# Fitting a helical minibinder to a TfoX N-terminal domain

An exposed aromatic ring offers a binder greasy surface to bury, while a lysine beside it needs water or a polar partner. The chemical problem at this site, a patch of loops and strands on a TfoX N-terminal domain-containing protein from Alphaproteobacteria, was to accommodate both kinds of group.

Target sequence: MAQPWLNELSELVEGLTGSGVDREKITCKHFFSGAAAYVGGQIFMSLSPAGLALKLPEVDCVTLMADGGKPLKYFAKSPVKKGYVVLPDKVGKDNEQLHGWISRSLGHVDQTITNAKEIS

Starting binder, 64 residues: DMFMHMVRLLMKAKNKKEFNKALMEVIDLGEKYGMENERERKAMVRLTESLLDKFDKEEKAANQ

Co-folded model of the target and the binder:
Amino acid sequence: MAQPWLNELSELVEGLTGSGVDREKITCKHFFSGAAAYVGGQIFMSLSPAGLALKLPEVDCVTLMADGGKPLKYFAKSPVKKGYVVLPDKVGKDNEQLHGWISRSLGHVDQTITNAKEIS
Amino acid sequence: DMFMHMVRLLMKAKNKKEFNKALMEVIDLGEKYGMENERERKAMVRLTESLLDKFDKEEKAANQ
């Protein structure tokens, strides 16, 4: 059950090689009922029964929600996970849009890690 | 042990509001430390779903 999610997410990440993304920095792991992708030890993307979700700045989350995206709930009755958006189906099916948003998420998460280190 | 810590966080909650807070903390811990043990991961999912259903039903009953 959870293994199909990890396999699908791993294949998605491998497909990023031709998109200028450094796939070697990305690790996929099991995460509750699905799978999550990490860069520098920070989660930026998940694939689960809730959908394909990206960690993004608030303005990008709002943009995607206006275009048919949804707030992320890891469980049907749980609170919304702030800072994430579930991609609209049309975005997830369009490789150019999908890879563009994934690249934006990677830049966001990597910058957040760098800023957190500097504060400490 | 991290799994038992997560279970204890969830089990301390007395209502849906407290449970939602504890659940978000457990999710953050899972993100940070991972959930490599398949048996523990499945148990955590089952426990979480059971408690969410329990507290949702209790909240609805209290609002009737």

Nothing was tested at the bench, so all structures and effects on binding are a model's predictions. Each variant was made from the best design so far, the incumbent, and compared with it.

## E31L and D53Q

Binder E31, on helix 2, lay against target F31 and I43 and formed a salt bridge with K81. Binder D53, on helix 3, had no persistent contact. Carrying E31L and D53Q, the binder was predicted to bind about as well as the incumbent, which stayed.

L31 lost the salt bridge but added target Y74 and a backbone hydrogen bond to Y38, while Q53 remained uninvolved. The new contacts may have offset the lost charge pair.

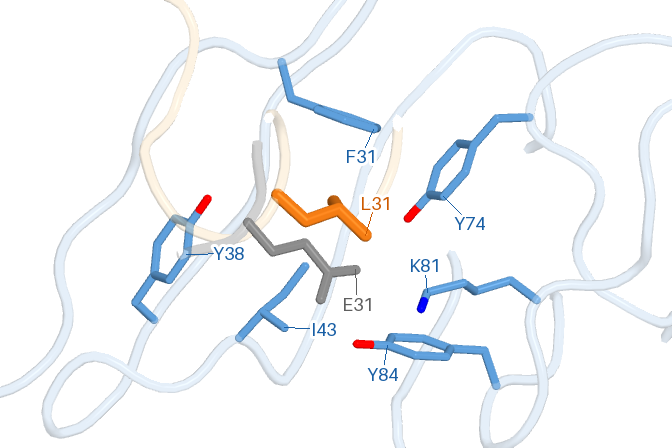
E31L beside target F31, Y38, I43, Y74 and K81, with the old side chain gray, the new one orange and target residues blue. Dashes in these pictures mark polar contacts in a single prediction; the text follows the consensus of the predictions, so the two can differ.

## M24I

Binder M24, on helix 2, rested on target P79 and K81. The computed binding call for M24I was essentially no change, and it was not adopted. Isoleucine kept P79 and released K81, suggesting that the latter contact was dispensable.

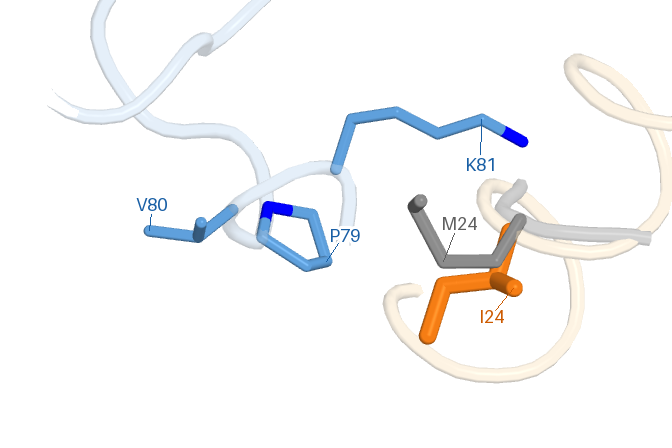
M24I near target P79, V80 and K81.

## I27T and D56L

Binder I27, on helix 2, touched target F32 and Y74, while binder D56, on helix 3, paired with target K77. According to the model, I27T with D56L left binding about the same, and the incumbent remained.

T27 kept its aromatic neighbors and hydrogen-bonded to target K81. L56 still touched K77 without a salt bridge, so one polar interaction may have compensated for another.

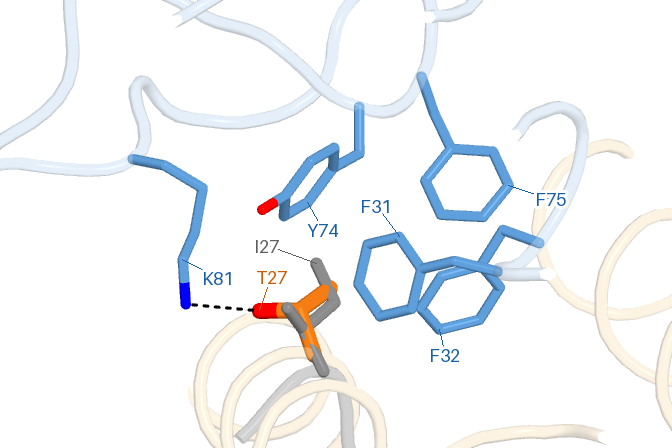
I27T among target F32, Y74, F75 and K81.

## E31W and R41N

Binder E31 paired with target K81, and binder R41, on helix 3, lay along target H30 and F32. With E31W and R41N, the predicted interaction was weaker than the incumbent's.

Tryptophan reached target Y74 and Y84, and asparagine hydrogen-bonded to target H30 and the F32 backbone. However, the salt bridge disappeared and binder M35 left target F32. Those losses may have outweighed the additions.

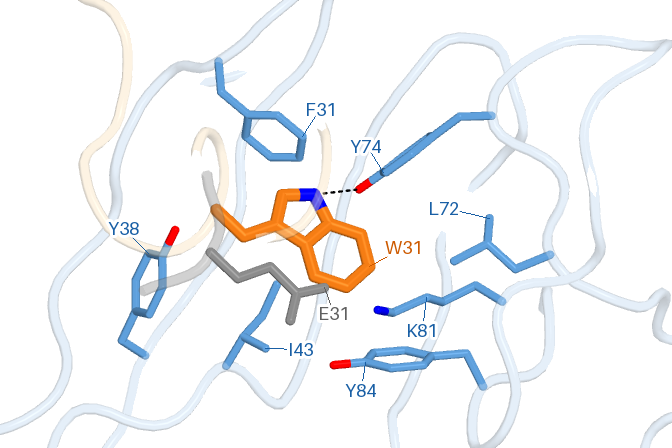
E31W beside target F31, I43, Y74, K81 and Y84.

## I27F and T48I

Binder I27 contacted target F32 and Y74, and binder T48, on helix 3, contacted target F75. The predicted binding call for I27F with T48I was a gain, making this the new incumbent.

F27 extended to target F75, S78 and K81, while I48 spanned F32 and F75. Larger nonpolar side chains probably covered the target's rings more fully, although their separate contributions were unknown.

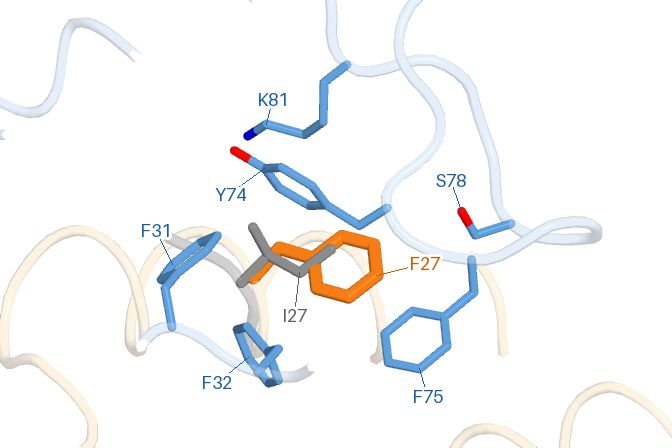
I27F among target F32, Y74, F75, S78 and K81.

## M24Q and R41K

Binder M24 leaned on target P79 and K81, and binder R41 on target H30 and F32. In the model, M24Q with R41K decreased binding, and the pair was discarded.

Q24 only grazed its former partners, plausibly because a polar amide suits the proline ring poorly. K41 added target S33 and a hydrogen bond to the G34 backbone, while binder E31 lost its backbone bond to target Y38.

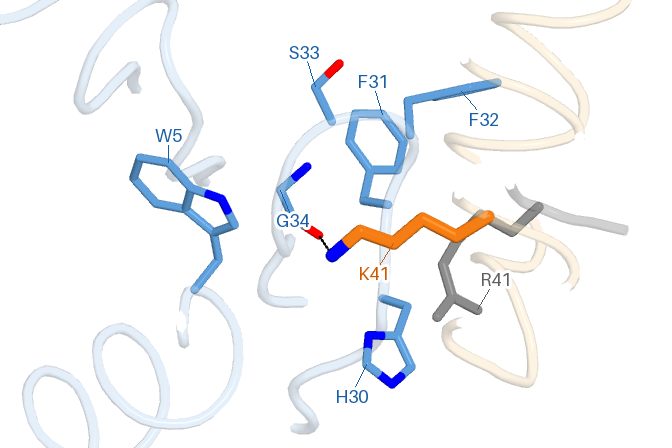
R41K near target H30, F32, S33 and G34.

## N20Y and R41K

Binder N20, on helix 2, touched target P79, and binder R41 again began against target H30 and F32. Carrying N20Y and R41K, the binder roughly matched the incumbent in predicted binding and did not replace it.

Y20 retained P79 and hydrogen-bonded to the target K77 backbone, while K41 behaved as before. Either glutamine caused the previous loss or tyrosine was masking a cost of lysine, and both could have been true.

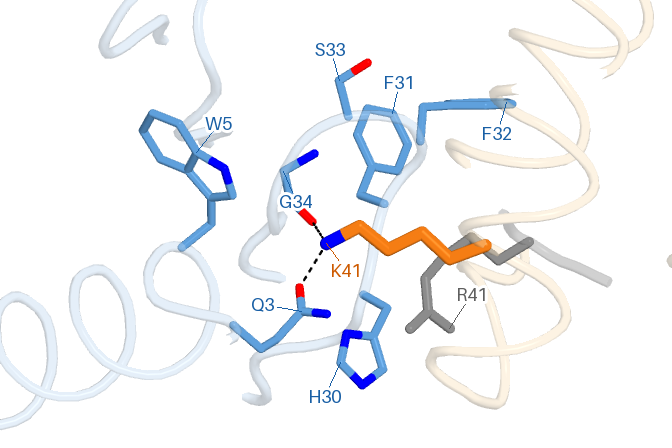
R41K alongside target H30, F31, F32 and G34.

## E31M and E49R

In the incumbent, binder E31 hydrogen-bonded to target Y74 besides pairing with K81. Binder E49, on helix 3, touched target F75. The computed call for E31M with E49R was a large loss.

M31 preserved the packing but neither side-chain polar interaction, and R49 still touched F75. Since E31L had been tolerated earlier, the cost may have reflected glutamate's fuller role in this incumbent, or the added positive charge facing a lysine-rich target loop.

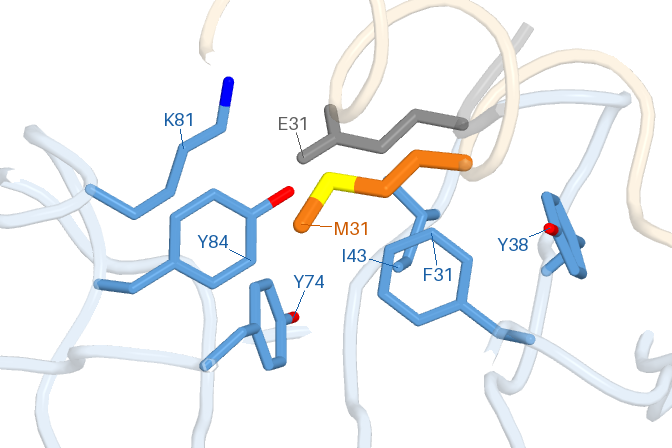
E31M near target F31, I43, Y74 and K81.

## M2L and G30S

Binder M2, on helix 1, made no lasting target contact, and binder G30, on helix 2, only brushed target F31, F32 and Y38. According to the model, M2L with G30S increased binding, and both were carried forward.

S30 settled against target F31 and F32, while L2 stayed off the interface. Serine may have filled a small gap or steadied the helix relative to glycine, but a contribution from L2 could not be excluded.

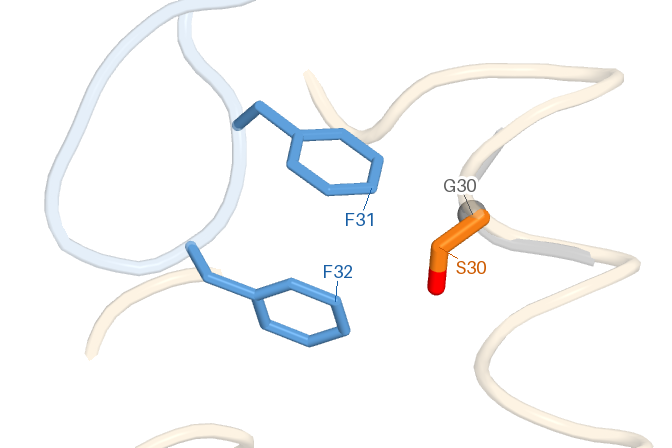
G30S against target F31 and F32.

## L23R

Binder L23, on helix 2, lay against target S78. With L23R, the predicted interaction was far weaker than the incumbent's. The model could not place the complex reliably, so no new contacts could be assigned. A long cationic side chain may have been hard to accommodate beside this lysine-bearing loop.

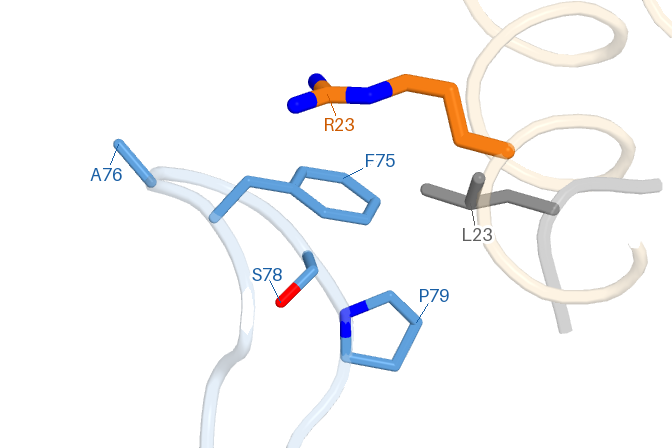
L23R near target F75, A76, S78 and P79.

## F27I and E49M

Binder F27 touched target F32, Y74, F75, S78 and K81, and binder E49 touched F75. The predicted call for F27I with E49M was a loss, leaving the incumbent in place.

I27 no longer reached F75 or S78, whereas M49 kept its contact. This was consistent with the ring's reach mattering, though the second mutation prevented a clean test.

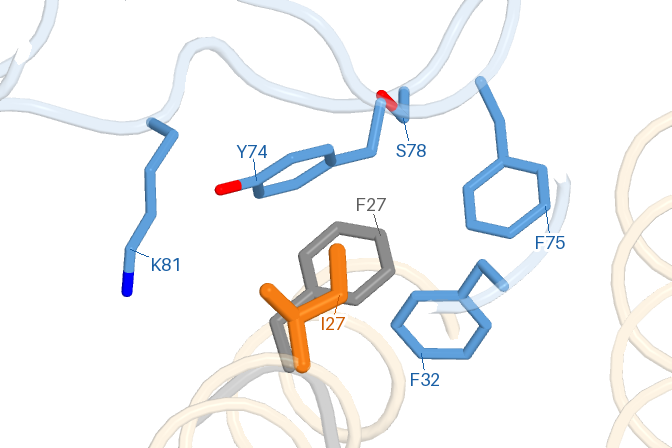
F27I among target F32, Y74, F75, S78 and K81.

## F27L and E31I

Binder F27 spanned the target's aromatic patch, and binder E31 now linked target Y74, Y84 and K81 through polar interactions. In the model, F27L with E31I sharply decreased binding.

L27 retained only target F32 and Y74. I31 kept target F31, I43 and the backbone bond to Y38, but could not replace the carboxylate. Losing ring coverage and polar bonds together probably explained the severity.

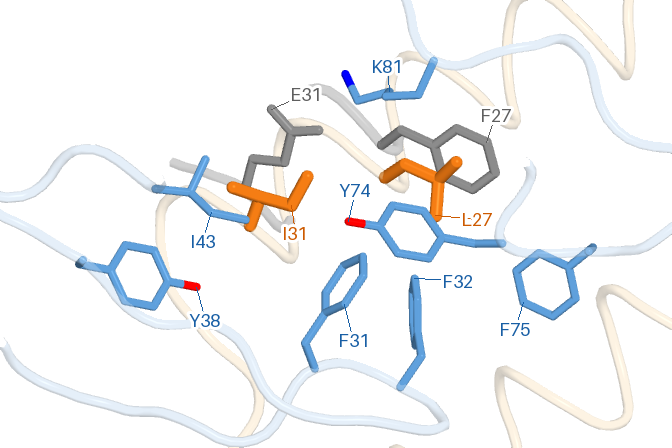
F27L and E31I facing target F31, F32, Y74, F75 and K81.

## E31D and R41N

Binder E31 bonded to target Y74, Y84 and K81, and binder R41 flanked target H30 and F32. Carrying E31D and R41N, the binder was predicted to bind more weakly than the incumbent.

D31 kept those bonds but lost target F31 and the backbone bond to Y38. N41 hydrogen-bonded to the target F32 backbone. Side-chain length may have mattered as well as charge, although R41N, present in an earlier loss too, could have been responsible.

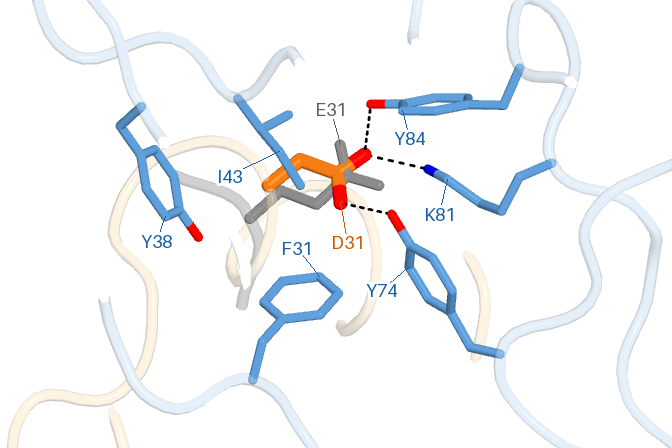
E31D near target I43, Y74, K81 and Y84.

## M44L

Binder M44, on helix 3, made only glancing contact with target F32. The computed call for M44L was a gain, and the variant became the incumbent.

Leucine itself had no consistent target contact in this model. Elsewhere, binder E31 gained packing against target Y84, binder M35 against target F31, and binder E36 formed a salt bridge with target K29. The benefit was probably indirect, perhaps through better seating of the helices.

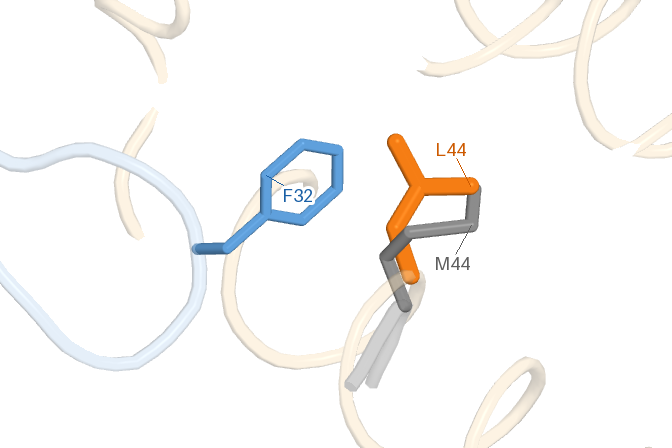
M44L near target F32.

## Y33H and V45I

Binder Y33, on helix 2, had no regular target partner, while binder V45, on helix 3, touched target F32 and F75. According to the model, Y33H with V45I left binding essentially unaffected, and neither was kept.

H33 stayed uninvolved and I45 met the same rings, suggesting that extra bulk offered little. Binder R41 lost its hydrogen bond to the target F32 backbone, while an unfavorable approach between binder K60 and target K77 also disappeared.

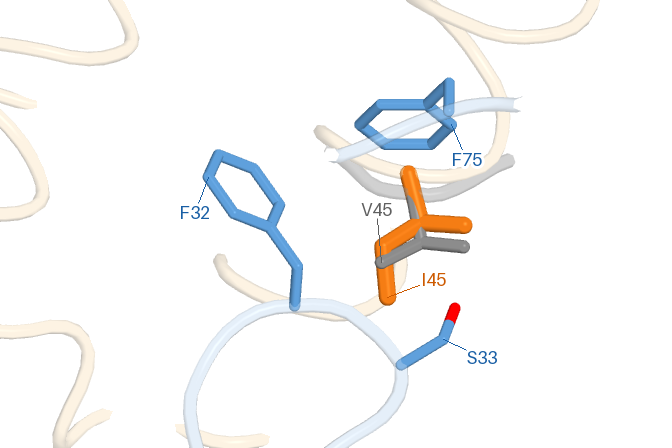
V45I beside target F32, S33 and F75.

## M24L and E38D

Binder M24 contacted target P79 and K81, while binder E38, on helix 3, lacked a stable contact. With M24L and E38D, the predicted interaction was stronger than the incumbent's, and both were retained.

L24 touched only P79, and D38 gained no partner. Isoleucine had made the same contact without benefit, so the contacts did not explain the gain. Leucine's greater preference for helices was one possibility, and an effect of D38 another.

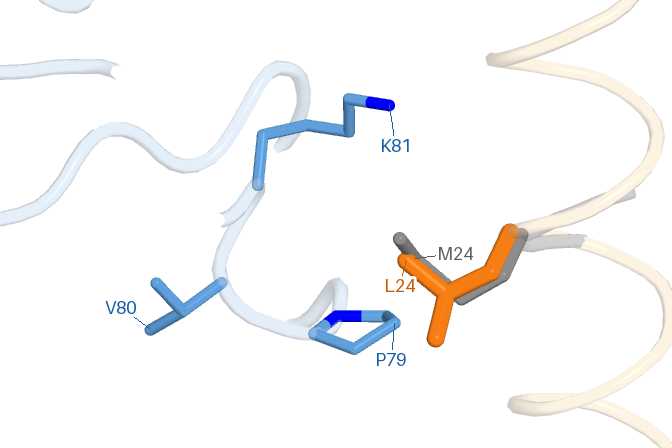
M24L near target P79, V80 and K81.

## R41K

Binder R41 now lay across target H30, F31 and F32 and hydrogen-bonded to the F32 backbone. The predicted call for R41K alone was a large loss.

Lysine kept only F32, and binder M35 lost target F31 and F32. Charge was conserved, so arginine's flat, hydrogen-bonding guanidinium group probably mattered. The milder earlier results came in a different background, with accompanying mutations, where lysine had found target G34.

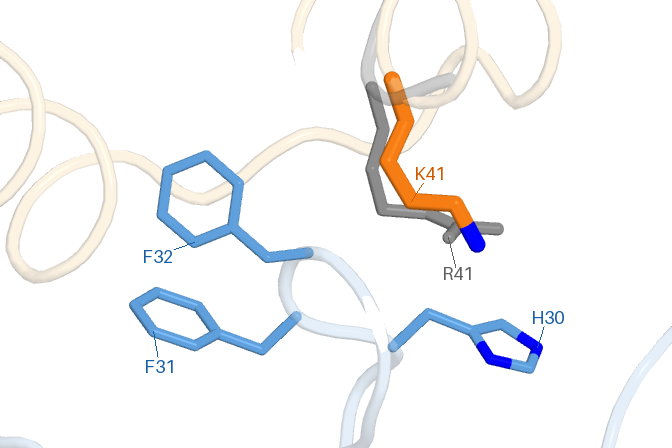
R41K beside target H30, F31 and F32.

## L24K and E49D

Binder L24 rested on target P79, and binder E49 on target F75. In the model, L24K with E49D decreased binding, and the incumbent stood.

Both contacts survived, although binder E31 lost its packing against target Y84. Lysine near target K81 may have been repelled, or aspartate may have weakened the helix, but the contacts did not settle the cause.

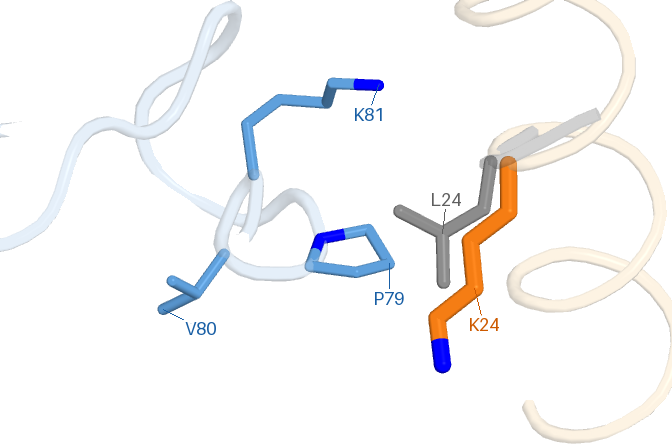
L24K near target P79, V80 and K81.

## M35K

Binder M35, in the loop between helices 2 and 3, covered target F31 and F32. Carrying M35K, the binder formed a weaker predicted interaction than the incumbent.

K35 made no sustained contact, and the salt bridge between binder E36 and target K29 vanished. The charged side chain probably favored water over the rings, unsettling the loop.

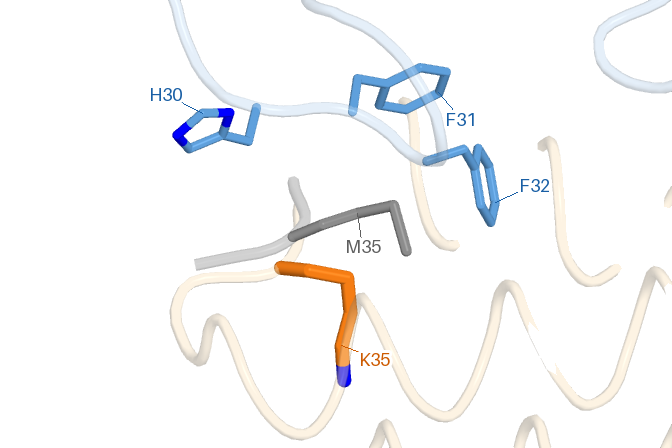
M35K near target H30, F31 and F32.

## The final design and what the target wants

The best design carried M2L, M24L, I27F, G30S, E38D, M44L and T48I. It was predicted to bind far better than the start, with a confidently modelled interface.

Final sequence: DLFMHMVRLLMKAKNKKEFNKALLEVFDLSEKYGMENDRERKALVRLIESLLDKFDKEEKAANQ

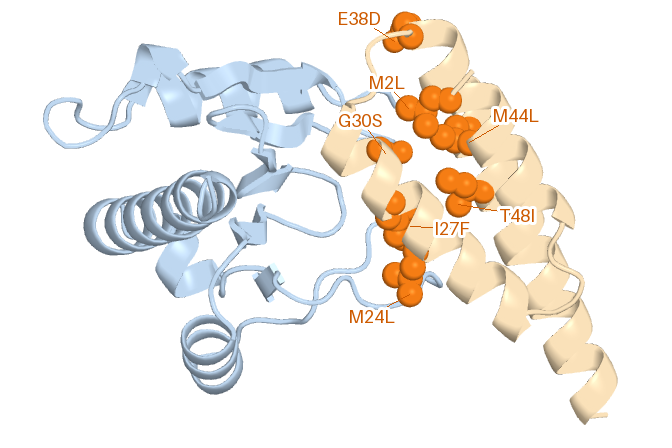
The final complex, with the target pale blue, the binder pale orange and side chains that differ from the start as orange spheres.

The predictions favored nonpolar coverage of target F31, F32, Y74 and F75. On the binder, this meant an aromatic ring at 27, aliphatic side chains at 45 and 48, methionine at 35 and a small serine at 30. Leucine suited binder positions 23 and 24, against target S78 and P79, and position 44, at the edge of F32.

Around that core, the predictions favored glutamate at binder position 31, reaching target Y74, Y84 and K81, and arginine at 41, against target H30 to F32. Binder D28, E36 and D56 supplied acidic partners for target K81, K29 and K77, respectively, although none was tested alone.

The clearest changes to avoid, each unfavorable by itself in the model, were arginine at binder position 23 and lysine at 35 or 41. Evidence from paired mutations also argued against shrinking F27, replacing E31 once its polar bonds had formed, or putting a polar side chain at 24.